An extended stretch of protein chain poses a particular chemical problem: its backbone amides need hydrogen-bond partners, while its side chains, some oily and some charged, need quite different neighbours. The site considered here, on a 2'-5' RNA ligase family protein from Oxalobacteraceae, offered such a stretch, running from a helix through a short strand into a loop.

Target sequence: MNWISLRNRLRTDELTEVHECALVLSVDQTLVDHVTAQRHRFGTDDVIARQLDPHITLLYGGFQPPEVLRQLETLATELAPAQAEFQVSSVGTFTNRNGFVTNVHFRVESGQLHDLHMRALHRYAELGLRLQTSYVGAQYVPHLSIFDRILLPKNMGTMMSTPPGGQRFRAGACHLVGELK

The starting design, a 68-residue minibinder: SMEELLEEVRQELIKILREKGLTVVDLRIIEAEEADGYLTSIWVVTLQDDDGNHSRKQATATVELPPQ

Modelled complex:
């Protein structure tokens, strides 16, 4: 390759502020209380303070400028109120490539959540926004995070308990969470 | 390869940001597109201020590709 300096061929735009965001559904007080209890039983004060209120992620929004955040907030209010029913099936974890647990969650099952996700995805695309995750559409995996943005040994996540099997829950309203700390 | 060029862009972008006096903690690509003789890439930069707080910015880099 002719090694003309990349600097001479590279142009950069001015940096713009962005925030990590997601469209989420609130959950009922029974699940809030259960998640909160698991957090207090297994978490440190520092880790607990970093967690968002319990929710189900409907669509990851990626890193977006404030103007787009406002558009996504409007989109959230325009989605029909989610009375989507779901069941909590199991405890799951996400791990990084080194085998450390970075997220502990309840896996949830609901065809209604998948339908709502598809509506949110369609509206997101109508805004002309590019997807920043592959876990959309058929690859959407609904979950209710207990701990996010952690770094734990693999065995810690398996000690948590789910709500009793067979219980059905209803999701609440959709809203935007920004700066997923 | 595209991957090699994007790594070169990443390294050059880090140098440019540091030359501006910024403390770069992380640089993550979120999109790349090759079209019309250009490679356009969009990055999320994690910066650290003097107090140790992090912030995130978007950087867009456009590279003129060599002729085929």
């Amino acid at each position: 390759m002719n090694w003309i300096s990349l600097r001479n061929r590279l142009r950069t735009d001015e940096l713009t502020e962005v925030h990590e965001c997601a469209l989420v559904l609130s959950v009922d007080q029974t699940l809030v209380d259960h998640v909160t209890a698991q957090r207090h039983r297994f978490g440190t004060d520092d880790v607990i303070a970093r967690q968002l209120d319990p929710h189900i992620t409907l669509l990851y929004g990626g890193f977006q400028p404030p103007e787009v955040l406002r558009q996504l907030e409007t989109l959230a209010t325009e989605l029909a109120p989610a009375q989507a029913e779901f069941q909590v099936s199991s405890v799951g974890t996400f791990t990084n490539r080194n085998g450390f647990v970075t997220n502990v969650h309840f896996r949830v099952e609901s065809g209604q959540l998948h339908d709502l996700h598809m509506r949110a995805l369609h509206r997101y695309a109508e805004l002309g926004l590019r997807l920043q995750t592959s876990y959309v559409g058929a690859q959407y995996v609904p979950h209710l995070s207990i701990f996010d943005r952690i770094l734990l040994p693999k065995n810690m996540g398996t000690m948590m308990s789910t709500p009793p099997g067979g219980q059905r829950f209803r999701a609440g309203a959709c809203h935007l969470v920004g700066e997923l700390k | 390869s595209m991957e090699e060029l994007l790594e070169e862009v990443r390294q050059e972008l880090i140098k440019i940001l540091r030359e501006k006096g910024l403390t770069v903690v992380d640089l993550r690509i979120i999109e790349a597109e090759e079209a019309d003789g250009y490679l356009t890439s969009i990055w999320v930069v994690t910066l650290q201020d003097d107090d140790g707080n992090h912030s995130r910015k978007q950087a867009t880099a456009t590279v003129e590709l060599p002729p085929q």

Every structure and every conclusion about binding below came from computational prediction, not from measurement.

Residues are the binder's unless assigned to the target. In the starting model, the third strand paired its backbone with the target's between Arg9 and Val18, and the first helix lay against target Arg7, Leu10 and Leu15. Each variant was made from, and compared with, the current lead, initially the starting design.

The first variant had aspartate in place of Glu12, tyrosine in place of Lys15 and alanine in place of Glu31. Glu12 had rested on target Leu10 and formed a salt bridge with target Arg7, which Lys15 only grazed; Glu31 had paired with target Arg130. Predicted binding was essentially unchanged relative to the current lead. Asp12 lay against target Leu6, Tyr15 found no steady partner, and Ala31 still touched target Arg130. Both salt bridges vanished, as did one from Glu19 to target Arg7, suggesting that these charge pairs contributed modestly.

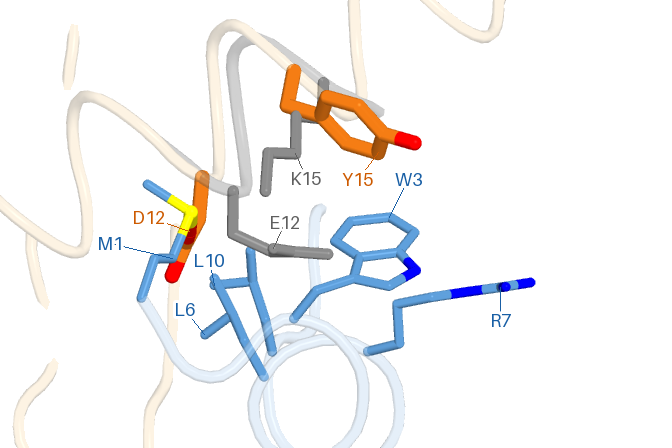
Aspartate at 12 and tyrosine at 15 near target Leu6, Arg7 and Leu10, with old side chains gray, new ones orange and target residues blue. The close-ups each come from a single predicted structure, whose polar contacts are dashed; only those that persist from model to model count as bonds in the text.

Next came phenylalanine in place of Leu5, which had brushed target Leu6. This variant was expected to bind about as strongly as the lead. The ring reached target Met1 and Leu6, but contact near the target's chain end apparently added little.

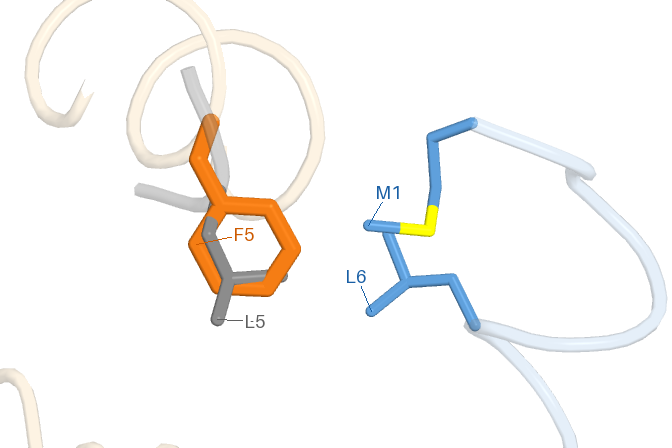
Phenylalanine at 5 with target Met1 and Leu6.

The third variant combined phenylalanine in place of Leu22, valine in place of Ile30 and threonine in place of Val63. Leu22 and Ile30 had only skimmed target Leu15 and Gln132, respectively, while Val63 sat against target Leu6 and Arg9. Once these were introduced, the binder was predicted to become weaker. Phe22 and Val30 engaged their partners more fully, but Thr63 kept only target Leu6. A hydroxyl may suit that hydrocarbon surface poorly, though no substitution was isolated.

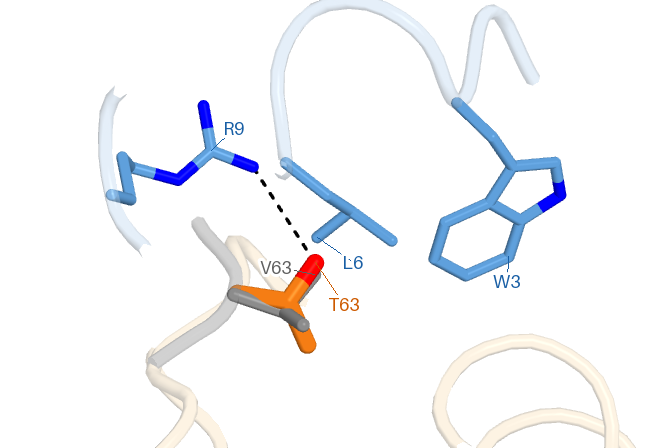
Threonine at 63 near target Trp3, Leu6 and Arg9, with the old binder laid onto the new pose.

Another variant carried lysine in place of both Arg28 and Leu47, which had marginal contact with target Phe63 and Leu15, respectively, and isoleucine in place of Val63. The computed binding stayed level with the lead's. Neither lysine held a contact, while Ile63 preserved valine's, as seems reasonable for another branched hydrocarbon.

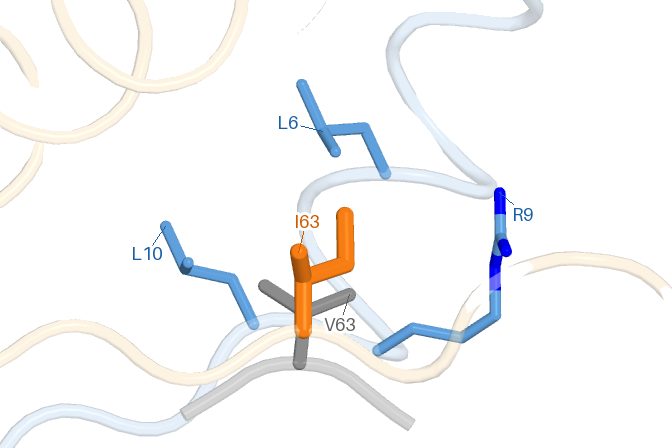
Isoleucine at 63 with target Leu6, Arg9 and Leu10.

Isoleucine was then put in place of Gln58, whose backbone hydrogen-bonded to that of target Thr16. According to the prediction, this variant probably bound less strongly. Ile58 kept the bond and touched target Val18, while Ile16 lost target Arg7. These small shifts did not clearly explain the decline.

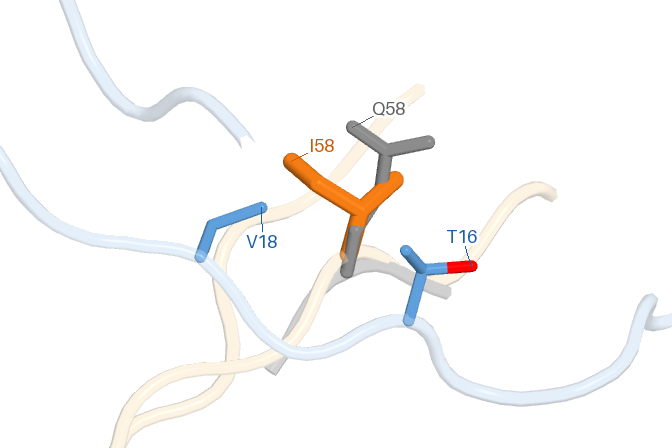
Isoleucine at 58 with target Thr16 and Val18.

Threonine in place of Glu31 altered the residue paired with target Arg130. With it, the modelled binder became neither appreciably tighter nor weaker. Thr31 touched the arginine without a salt bridge, implying that the charge was dispensable, perhaps because water competes well for such partners.

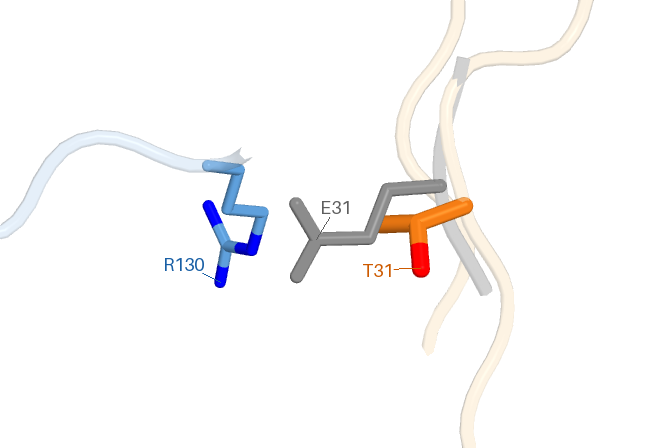
Threonine at 31 with target Arg130.

The seventh variant had aspartate in place of Glu12, tyrosine in place of Arg28 and aspartate in place of Lys57. Besides the Glu12 and Arg28 contacts already described, this involved Lys57, which lay across target Leu15 and Thr16. Predicted binding was greatly weakened, and no reliable bound arrangement emerged. Asp12 had been tolerated earlier, so suspicion fell on the others. Asp57 lacks lysine's long hydrocarbon stem and might be repelled by target Glu17, but Tyr28 could not be excluded.

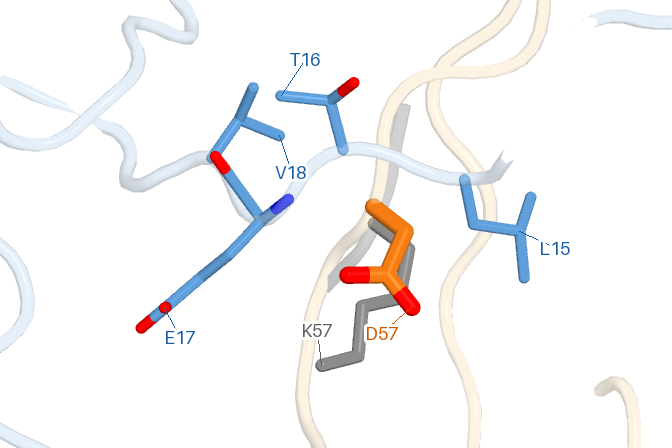
Aspartate at 57 with target Leu15, Thr16, Glu17 and Val18.

Threonine was tried in place of Glu64, which hydrogen-bonded through its backbone to target Arg9. The variant was expected to bind roughly as strongly as the lead. The bonds persisted, presumably because they did not require the glutamate side chain.

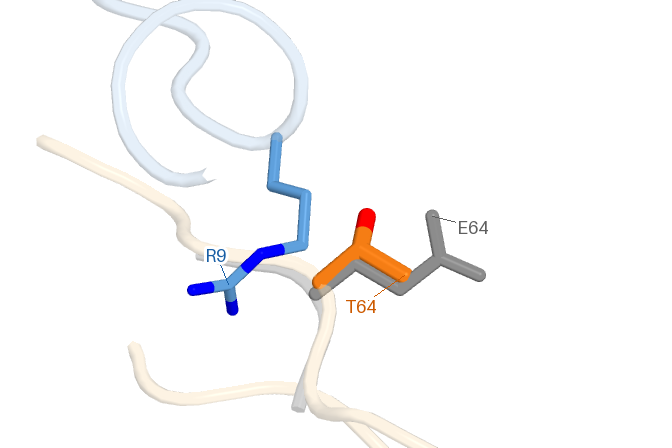
Threonine at 64 with target Arg9.

Methionine in place of Leu5 revisited the light contact with target Leu6. Once it was introduced, the binder was computed to be no tighter or weaker to speak of. Met5 made no lasting contact and Val63 slipped off target Arg9. Like phenylalanine, methionine suggested that position 5 was peripheral.

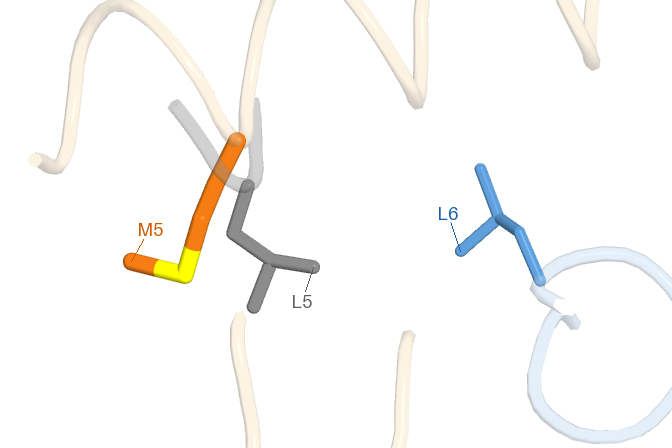
Methionine at 5 with target Leu6.

The tenth variant brought asparagine in place of Val44, proline in place of Glu64 and tyrosine in place of Pro66. Val44 had leaned on target Phe63; Glu64 had bonded to target Arg9, which Pro66 scarcely reached. Predicted binding fell far below the lead's, and the complex could not be modelled with confidence. Proline has no amide hydrogen for strand pairing, and asparagine is a polar neighbour for an aromatic ring; either might have contributed.

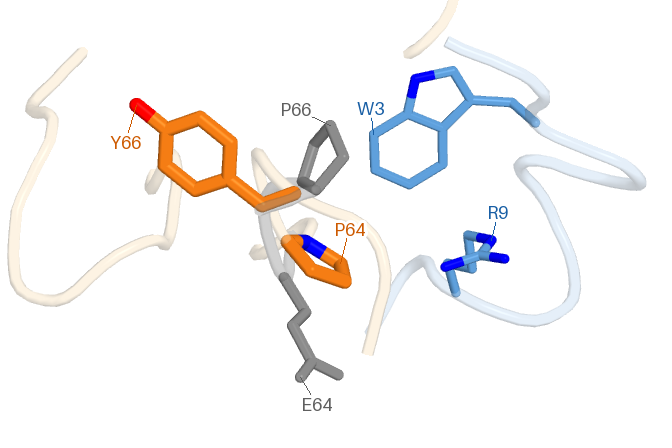
Proline at 64 and tyrosine at 66 with target Trp3 and Arg9.

Glycine in place of Glu8, isoleucine in place of Thr60 and tyrosine in place of Glu64 followed together. Glu8 had skirted target Met1 and Leu6, Thr60 had touched and paired backbones with target Asp13, and Glu64 held target Arg9. This variant probably bound about as strongly, the prediction indicated. Gly8 stayed marginal, and Tyr64 and Pro66 settled against target Arg9. Backbone pairing survived at both 60 and 64, which may explain the tolerance.

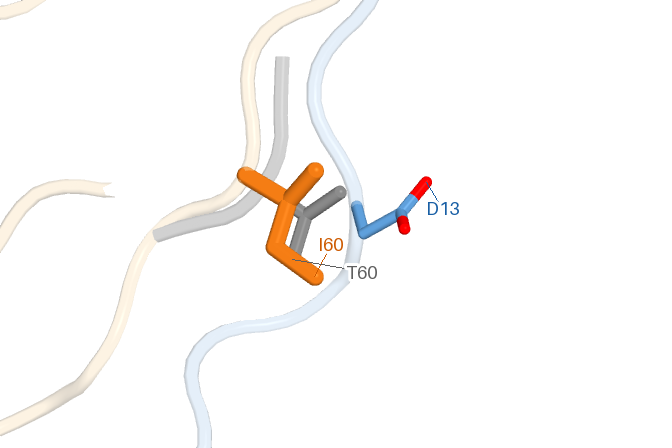
Isoleucine at 60 with target Asp13.

The twelfth variant had isoleucine in place of Ala59, whose methyl group hardly reached target Leu15. With this substitution, the binder was predicted to become tighter, and it became the current lead. Ile59 nestled against target Thr12 and Leu15, and Thr60 gained further hydrogen bonds to target Asp13. The larger, strand-favouring side chain probably filled space that alanine had left and steadied its neighbour.

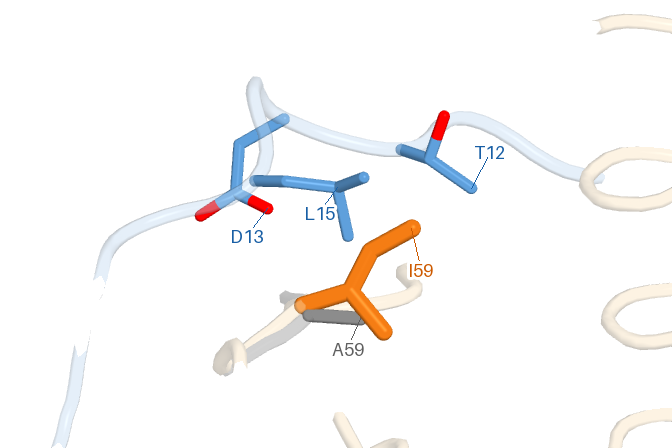
Isoleucine at 59 with target Thr12, Asp13 and Leu15.

That lead received glutamine in place of Leu13, serine in place of Thr60 and histidine in place of Glu64. Leu13 had lain just within reach of target Thr12, while the others bonded to target Asp13 and Arg9, respectively. Computed binding was sharply weakened. Both sets of bonds disappeared, Gln13 met target Leu10, His64 strayed toward the target's amino terminus, and Leu17 left target Leu15. The strand seemed displaced, perhaps because serine favours strands less than threonine or isoleucine, or because glutamine disturbed the helix's packing.

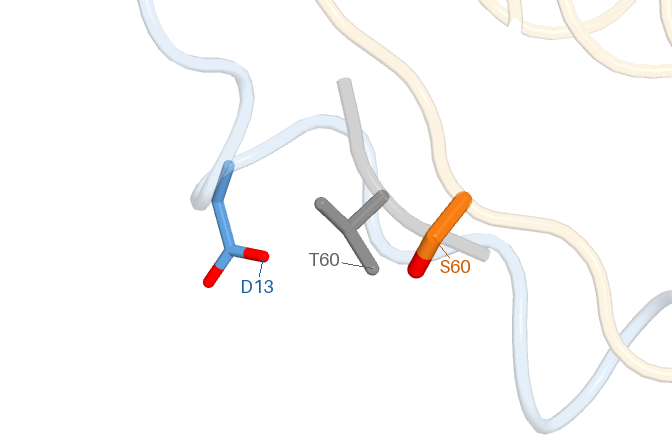
Serine at 60 with target Asp13.

The next variant had glycine in place of Glu31, asparagine in place of Arg56 and arginine in place of Lys57. Glu31 had paired with target Arg130, Arg56 had touched target Phe63 and bonded to the backbone of target Val18, and Lys57 had covered target Leu15 and Thr16. The variant was expected to bind more strongly, and all three substitutions were carried forward. Gly31 all but released target Arg130, while Asn56 and Arg57 kept their predecessors' contacts. The contacts therefore left the gain unexplained, and no single substitution could be credited.

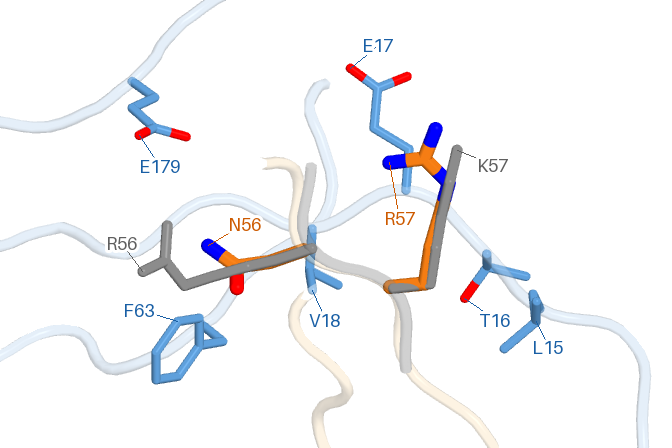
Asparagine at 56 and arginine at 57 with target Leu15, Thr16, Val18 and Phe63.

Proline was then put in place of Ile59, which rested on target Thr12 and Leu15. Once it was introduced, the modelled binder became much weaker. Pro59 retained only target Leu15, and Val63 lost target Arg9. Proline probably filled the space less well and distorted the pairing strand.

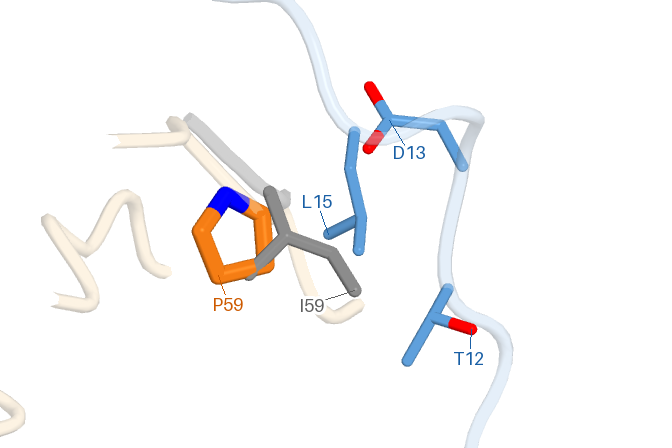
Proline at 59 with target Thr12, Asp13 and Leu15.

A further variant had lysine in place of Glu12, tyrosine in place of Leu17 and alanine in place of Val63. The old residues had met target Arg7 and Leu10, target Leu15, and target Leu6 and Arg9, respectively. Predicted binding was severely weakened relative to the lead. Lys12 merely grazed target Leu10, Tyr17 had no stable contact, Ala63 kept only target Leu6, and Thr60 lost its added bonds. Repulsion from target Arg7 and poorer hydrophobic fit were plausible, inseparable causes.

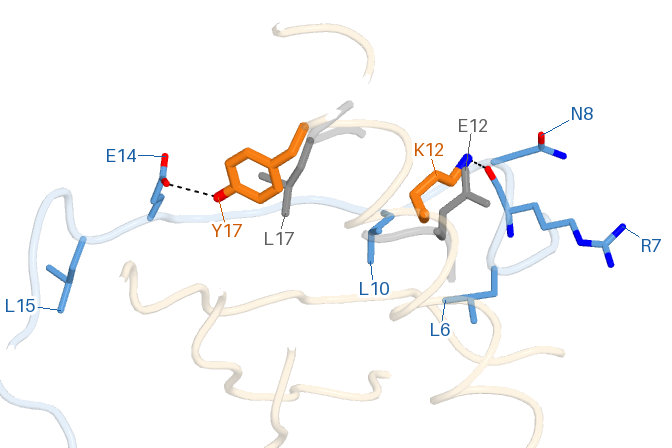
Lysine at 12 and tyrosine at 17 near target Arg7, Leu10 and Leu15.

The best design thus carried Gly31, Asn56, Arg57 and Ile59. It was predicted to bind far better than the starting design, with a confidently modelled interface.

Final sequence: SMEELLEEVRQELIKILREKGLTVVDLRIIGAEEADGYLTSIWVVTLQDDDGNHSNRQITATVELPPQ

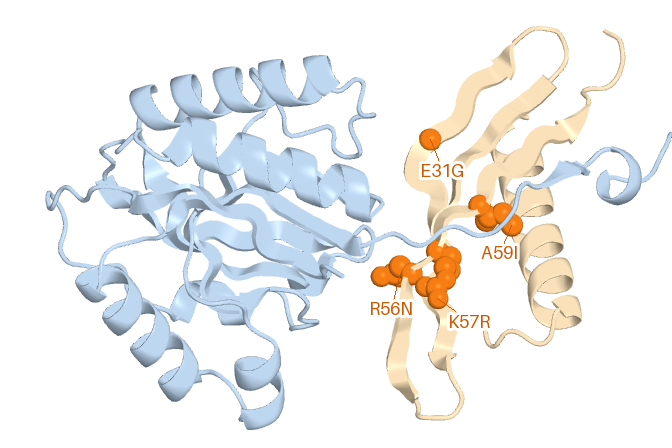
The final complex, with the target pale blue, the binder pale orange and side chains differing from the start as orange spheres.

For this target, the predictions favoured an intact strand whose positions 56, 58, 60, 62 and 64 paired with the backbones of target Val18, Thr16, Asp13, Arg11 and Arg9. Between them, the clearest preference was isoleucine at 59, against target Thr12 and Leu15. Less certainly, they favoured arginine or lysine at 57, valine or isoleucine at 63, glutamine over isoleucine at 58, and threonine at 60 for bonding to target Asp13. Leu17 and Val44 supplied hydrophobic cover for target Leu15 and Phe63, and Glu12 and Glu19 complemented target Arg7, although salt bridges there and at target Arg130 appeared expendable. Proline in the pairing strand was the main thing to avoid; aspartate at 57, lysine at 12 and small or polar residues at 63 were also suspect, though seen only in combination.